Engineer: A phenylalanine sits between a proline and an arginine in a loop of our target, the 2Fe-2S ferredoxin from Thermoflavimicrobium dichotomicum.

The target sequence is: MSMVTICIRFRSGEEHVIEVQVGSNLLLEAVQRSIPIPFRCTRGNCGKCLVRITEGLEQTSGITTAEVQKMDPGQIEQGYRLACQTDVFGNVKVDIESS

Our starting 91-residue minibinder is: MSKQIKEFIAILKELRKLFKKVDLSESEKQIGEMIIDFLSDAIDDLINKMDNDDNDKDDDKDNDDDDEKYIRLAVKLAKVFLDKLKEKLSS

Computed backbone of the complex, before any changes:
Amino acid sequence: MSMVTICIRFRSGEEHVIEVQVGSNLLLEAVQRSIPIPFRCTRGNCGKCLVRITEGLEQTSGITTAEVQKMDPGQIEQGYRLACQTDVFGNVKVDIESS
Amino acid sequence: MSKQIKEFIAILKELRKLFKKVDLSESEKQIGEMIIDFLSDAIDDLINKMDNDDNDKDDDKDNDDDDEKYIRLAVKLAKVFLDKLKEKLSS
């Protein structure tokens, strides 16, 4: 089974580097490793799990309808995703910008 | 009571019990509180959906597929965290 690397960085400067199976959900893998990406729902309608993919955005699953409804096009172009809607297929770097 | 509501209630009850017994890191406290709040909201939403079914014209199966996907992820998140708490309690 192929593995990929997710680097998660918080605004504090705290950084986590994890390896996950290709196609794994970003939020689920964070919870499994006790990394507190904020969330309130899994439908993508609350916007609490907003993260920014700073590297490897092309290695993530396609933008969902929920994300289009929740985010404006400028956010999408800047690499923002909802963690609960994002599966990872290659190496990525993720910034957690929420307070 | 539907299967999903019963499952969420059972998970929430066990989670609340373990959350008070286990010595948690700050990150684990944050995650646990988010999961508890999420499960509580999900239960309330499902109960409200049941109460409004007789007034809802849009009663087709297309919405069931979307709910199933999100419910599956929700169950996985809660169970993963619950299993971590059980491991800490056993060690």

Analyst: Binder helices 2 and 4 face that residue, the target's Phe39, and its surroundings. Every structure and binding effect here is computed, not measured. Mutated residues are always the binder's, and the partners they touch are the target's.

Engineer: Take phenylalanine in place of Met34, tryptophan in place of both Tyr70 and Leu73, and leucine in place of Ala74. Met34 lies against Pro36, Pro38 and Phe39; the others meet Thr42, Tyr70 with a backbone hydrogen bond. How does this candidate rank?

Analyst: Far below the start in predicted binding. No reliable pose emerges, but so much added bulk may crowd the loop.

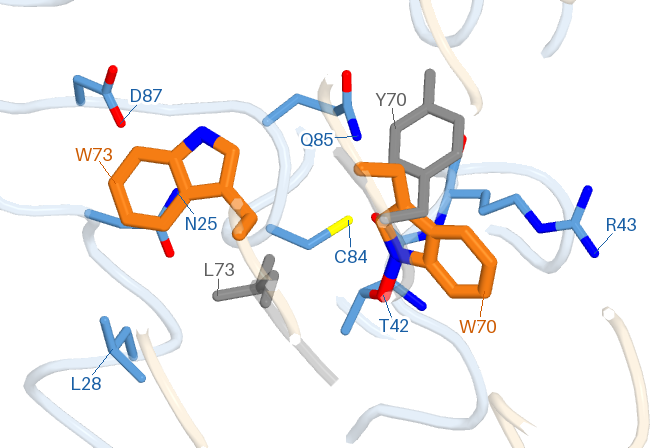
Tryptophan in place of Tyr70 and Leu73 near target Thr42 and Arg43, with old side chains gray, new ones orange and target residues blue. The close-ups each come from a single predicted structure, whose polar contacts are dashed; the text counts only contacts that most of the models share.

Engineer: Are methionine in place of Asp41, alanine in place of Leu73 and glutamine in place of Lys76 tolerated? The originals respectively pair with Arg40, touch Thr42 and touch Leu28.

Analyst: No, predicted affinity falls sharply, and placement is uncertain. Losing a salt bridge and hydrophobic packing together could explain it.

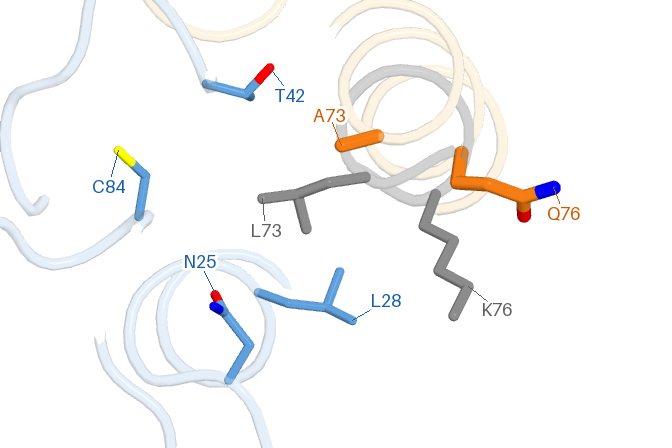
Alanine in place of Leu73 and glutamine in place of Lys76, overlaid on the earlier pose near target Leu28 and Thr42.

Engineer: Is binding impaired by glutamine in place of Met34, on the Phe39 loop, with glutamate in place of Asp45, which has no steady partner?

Analyst: No, it's predicted to be preserved. Gln34 hydrogen-bonds to the backbone of Ile37 and Phe39, and Glu45 pairs with Arg43. Those bonds may only repay the cost of shedding water.

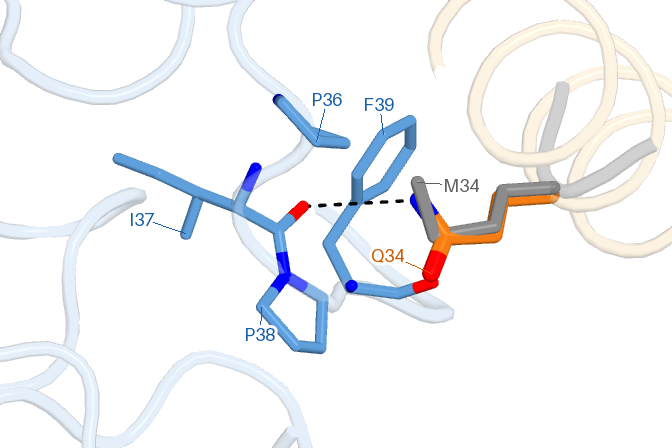
Glutamine in place of Met34 beside target Ile37 and Phe39.

Engineer: How does valine in place of Ile31 rank, with tryptophan in place of Asp67? Ile31 touches Ser34, Ile35 and Pro36; Asp67 pairs with Arg43.

Analyst: Level with the start, as modelled. The valine keeps Ser34 and Pro36, while tryptophan rests against Arg43, perhaps offsetting the lost salt bridge.

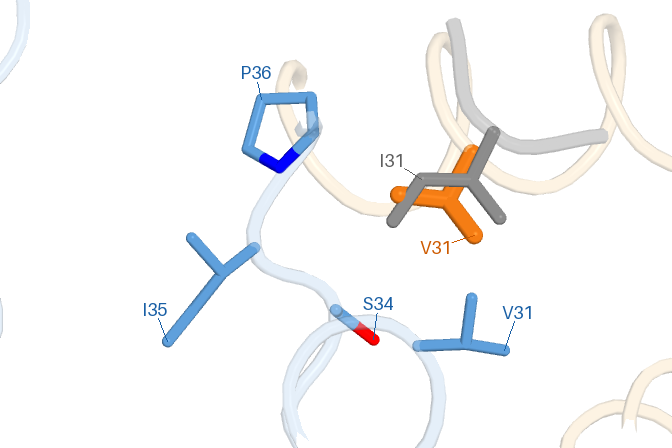
Valine in place of Ile31 near target Ser34 and Pro36.

Engineer: Are alanine in place of Ile35, glutamate in place of Ala74 and methionine in place of Val80 tolerated? Binder Ile35 touches Phe39, Ala74 grazes Thr42, and Val80 meets Leu28, Val31 and Gln32.

Analyst: No, computed affinity drops steeply. Glu74 bonds to Thr42 and Arg43, but Ala35 loses Phe39 and the binder shifts. The new polar bonds apparently can't compensate for disturbed packing.

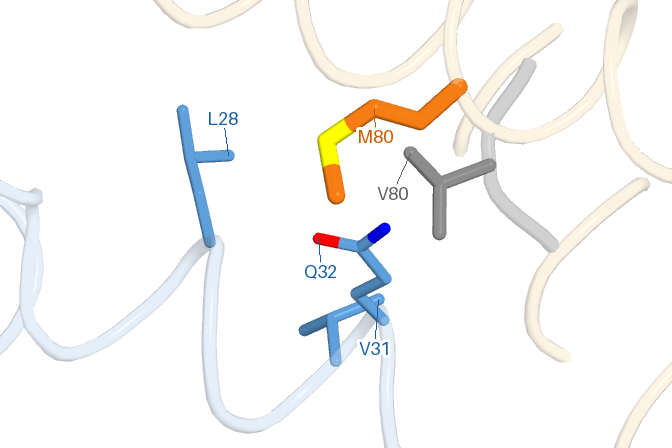
Methionine in place of Val80 near target Leu28, Val31 and Gln32.

Engineer: Does binding suffer with valine in place of Ile31, by Pro36, plus methionine in place of Phe38, which spans Phe39 through Thr42?

Analyst: Not at all; it's predicted to be enhanced, making this the current lead. The valine touches target Val31, Ser34 and Pro36; Met38 touches Phe39 and Arg40. Flexible methionine may suit the loop better, though it's never tested alone.

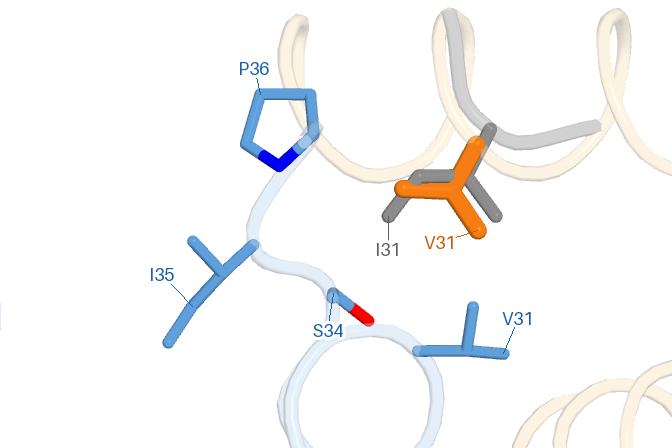
Valine in place of Ile31 beside target Val31, Ser34 and Pro36.

Engineer: On that lead, how do glutamine in place of Met34, methionine in place of Asp62 and arginine in place of Lys69 rank? Only Met34 has steady contacts, along the Phe39 loop.

Analyst: About level in predicted binding. Gln34 again trades Pro36 packing for backbone bonds, seemingly an even exchange, and the others find no partner.

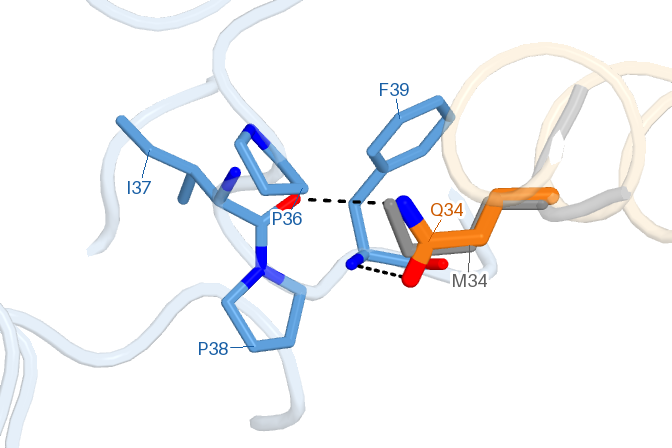
Glutamine in place of Met34 along target Pro36 through Phe39.

Engineer: Are phenylalanine in place of Ser27, glutamine in place of Met34 and tyrosine in place of Asp37 tolerated? Ser27 bonds to Ser34's backbone, Met34 covers the loop, and Asp37 pairs with Arg40.

Analyst: No, much of the predicted affinity is lost. Phe27 touches Pro36, Gln34 slides toward Arg40, and Tyr37 has no steady contact. Removing a charge partner for Arg40 may contribute.

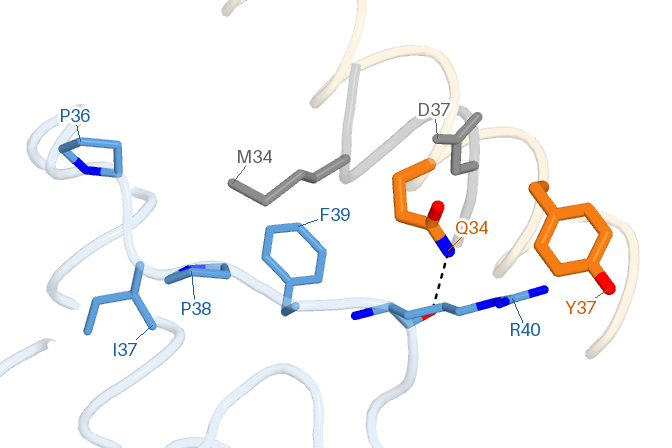
Glutamine in place of Met34 and tyrosine in place of Asp37 near target Phe39 and Arg40.

Engineer: Is binding impaired by threonine in place of Ile35, which touches Phe39, and glutamate in place of Asp66, which has no steady partner?

Analyst: No, it's expected to hold, and the lead stands. Thr35 just brushes target Val31 and Phe39, and Glu66 stays free. Threonine's isoleucine-like branching may suffice.

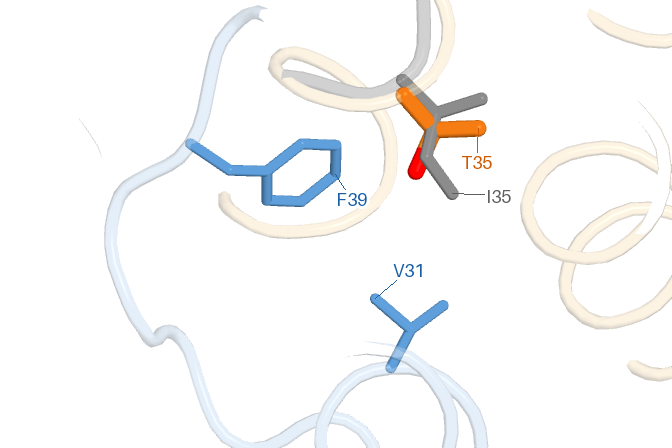
Threonine in place of Ile35 near target Val31 and Phe39.

Engineer: Consider serine in place of Glu28, asparagine in place of Leu77, leucine in place of Phe81 and isoleucine in place of Lys84. Leu77 sits against target Leu27, Leu28 and Val31; the rest make glancing contacts. Where does this rank?

Analyst: Far below the current lead in the predictions, without a dependable pose. A polar amide facing that hydrophobic patch is my main suspect.

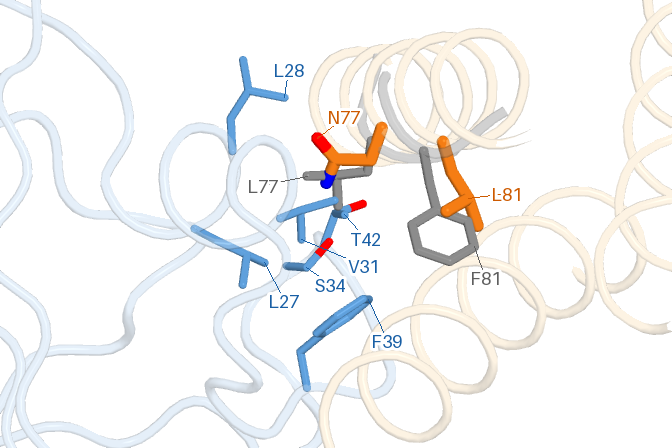
Asparagine in place of Leu77 and leucine in place of Phe81, overlaid on the earlier pose near target Leu27, Leu28 and Val31.

Engineer: Are glutamate in place of Met34, leucine in place of both Ala74 and Lys76, and arginine in place of Lys84 tolerated? Met34 covers the loop, Lys76 touches Leu28, and the others scarcely reach the target.

Analyst: No, modelled affinity plunges, and the pose is unresolved. Burying a charge against the loop or crowding Thr42 might be responsible.

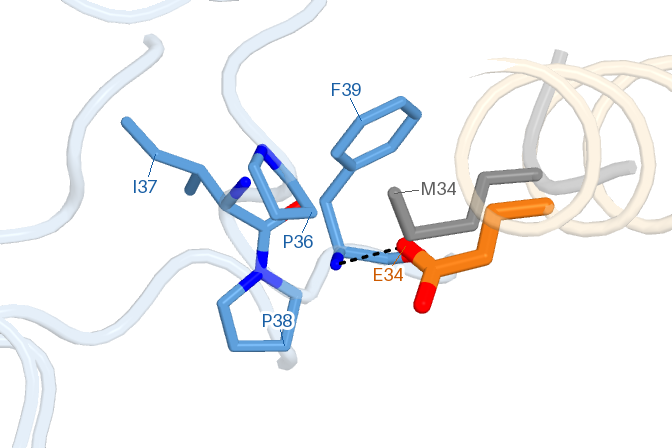
Glutamate in place of Met34 near target Pro36, Pro38 and Phe39.

Engineer: Is binding impaired by isoleucine in place of Val31, glutamine in place of Leu77 and alanine in place of Val80? The originals touch the Pro36 region, the Leu27 patch and Gln32, respectively.

Analyst: Yes, severely, the prediction says, with no clear pose. Again, a polar residue at 77 is a plausible cause.

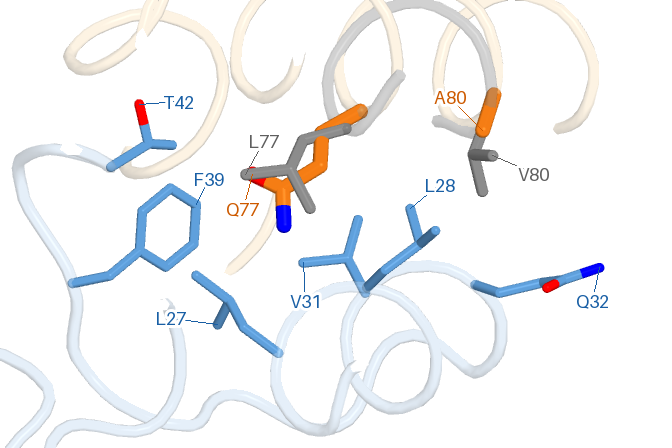
Glutamine in place of Leu77 and alanine in place of Val80, overlaid on the earlier pose near target Leu27, Val31 and Gln32.

Engineer: How do glutamine in place of Met34, arginine in place of Lys69, and isoleucine in place of both Leu77 and Lys84 rank? Met34 covers the loop and Leu77 the patch; Lys69 is free, and Lys84 grazes Gln32.

Analyst: Above the current lead in predicted binding, so all four carry forward. Gln34 makes its backbone bonds, Ile77 keeps the patch and adds Phe39, and the others touch little. Gln34 and Arg69 appeared together without benefit earlier, which hints at the isoleucines, especially Ile77.

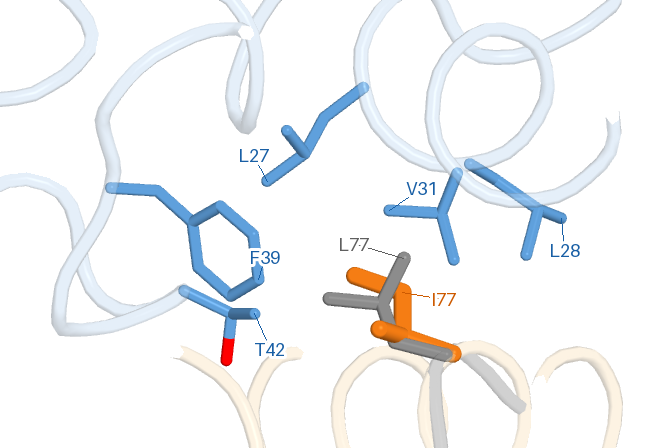
Isoleucine in place of Leu77 near target Leu27, Leu28, Val31 and Phe39.

Engineer: Are glutamine in place of Ile35, tyrosine in place of Asp45, alanine in place of Leu73 and serine in place of Ile77 tolerated? Both isoleucines touch Phe39, Asp45 now pairs with Arg43, and Leu73 meets Asn25, Thr42 and Cys84.

Analyst: No, predicted affinity falls heavily, leaving no trustworthy pose. The mutations probably strip away too much hydrophobic surface.

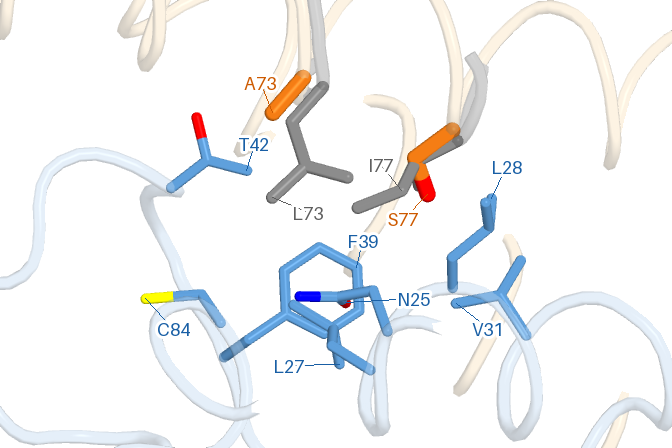
Serine in place of Ile77 and alanine in place of Leu73, overlaid on the earlier pose near target Leu27, Phe39 and Thr42.

Engineer: Is binding impaired by asparagine in place of Ala74 and phenylalanine in place of Ile84? The originals skim Thr42 and the Gln32 region.

Analyst: Yes, it's predicted to weaken. Phe84 only grazes Ser34. Asn74 bonds to Thr42, but binder Tyr70 loses its bonds to Thr42 and Arg43, and Asp45 its salt bridge, likely a poor trade.

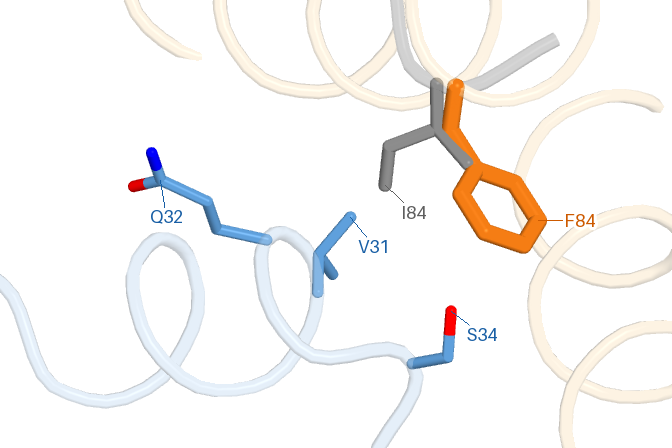
Phenylalanine in place of Ile84 near target Val31, Gln32 and Ser34.

Engineer: How does glutamine in place of Ile35 rank, with tryptophan in place of Asp41? The originals touch Phe39 and pair with Arg40, respectively.

Analyst: Far below the current lead, as computed. Gln35 loses Phe39, Trp41 merely leans on Arg40, and the binder shifts. The lost salt bridge may have helped position helix 2.

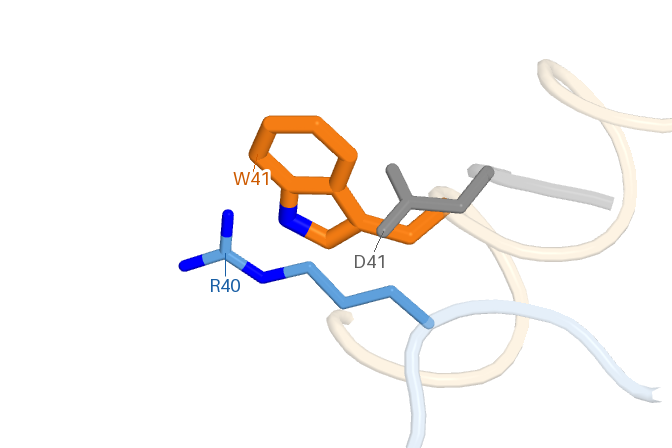
Tryptophan in place of Asp41 beside target Arg40, with the old binder overlaid on the new pose.

Engineer: Are asparagine in place of Ser27, threonine in place of Ile35 and alanine in place of Val80 tolerated? Ser27 touches Pro36, the isoleucine Phe39, and Val80 target Val31 and Gln32.

Analyst: Yes, and predicted affinity even improves, so they're kept. Asn27 hydrogen-bonds to Glu14 and binder Gln30 to Pro36's backbone. These gains may outweigh lighter contact from Thr35 and Ala80 and Gln34's lost bond to Phe39, though no mutation is isolated.

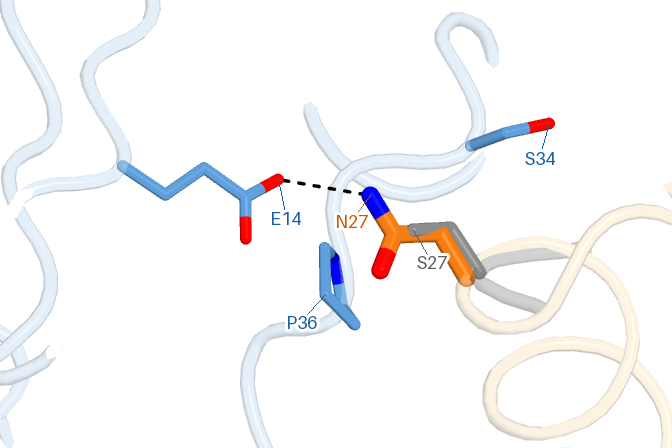
Asparagine in place of Ser27 near target Glu14, Ser34 and Pro36.

Engineer: Which candidate is best overall?

Analyst: That one, with a confident pose and predicted binding far above the start: MSKQIKEFIAILKELRKLFKKVDLSENEKQVGEQTIDMLSDAIDDLINKMDNDDNDKDDDKDNDDDDERYIRLAVKIAKAFLDILKEKLSS

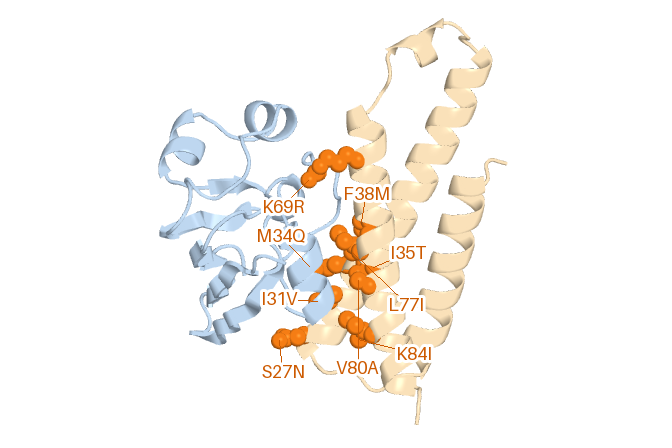
The final complex, target pale blue and binder pale orange, with side chains that differ from the start as orange spheres.

Engineer: What does this target want from a binder?

Analyst: Mutations came in groups, so individual roles are inferred. On helix 4, the predictions favor a branched hydrophobic residue at 77 against target Leu27, Leu28, Val31 and Phe39, with Tyr70, Leu73 and a small Ala74 around Thr42. On helix 2, they favor valine at 31 and methionine at 38 for packing, and acids at 41 and 45 facing Arg40 and Arg43. Amides at 27, 30 and 34 supply hydrogen bonds, though methionine also serves at 34, and 35 accepts isoleucine or threonine. They disfavor candidates that make 77 polar, enlarge 74, drastically resize 73, put alanine or glutamine at 35, or remove an acid facing Arg40.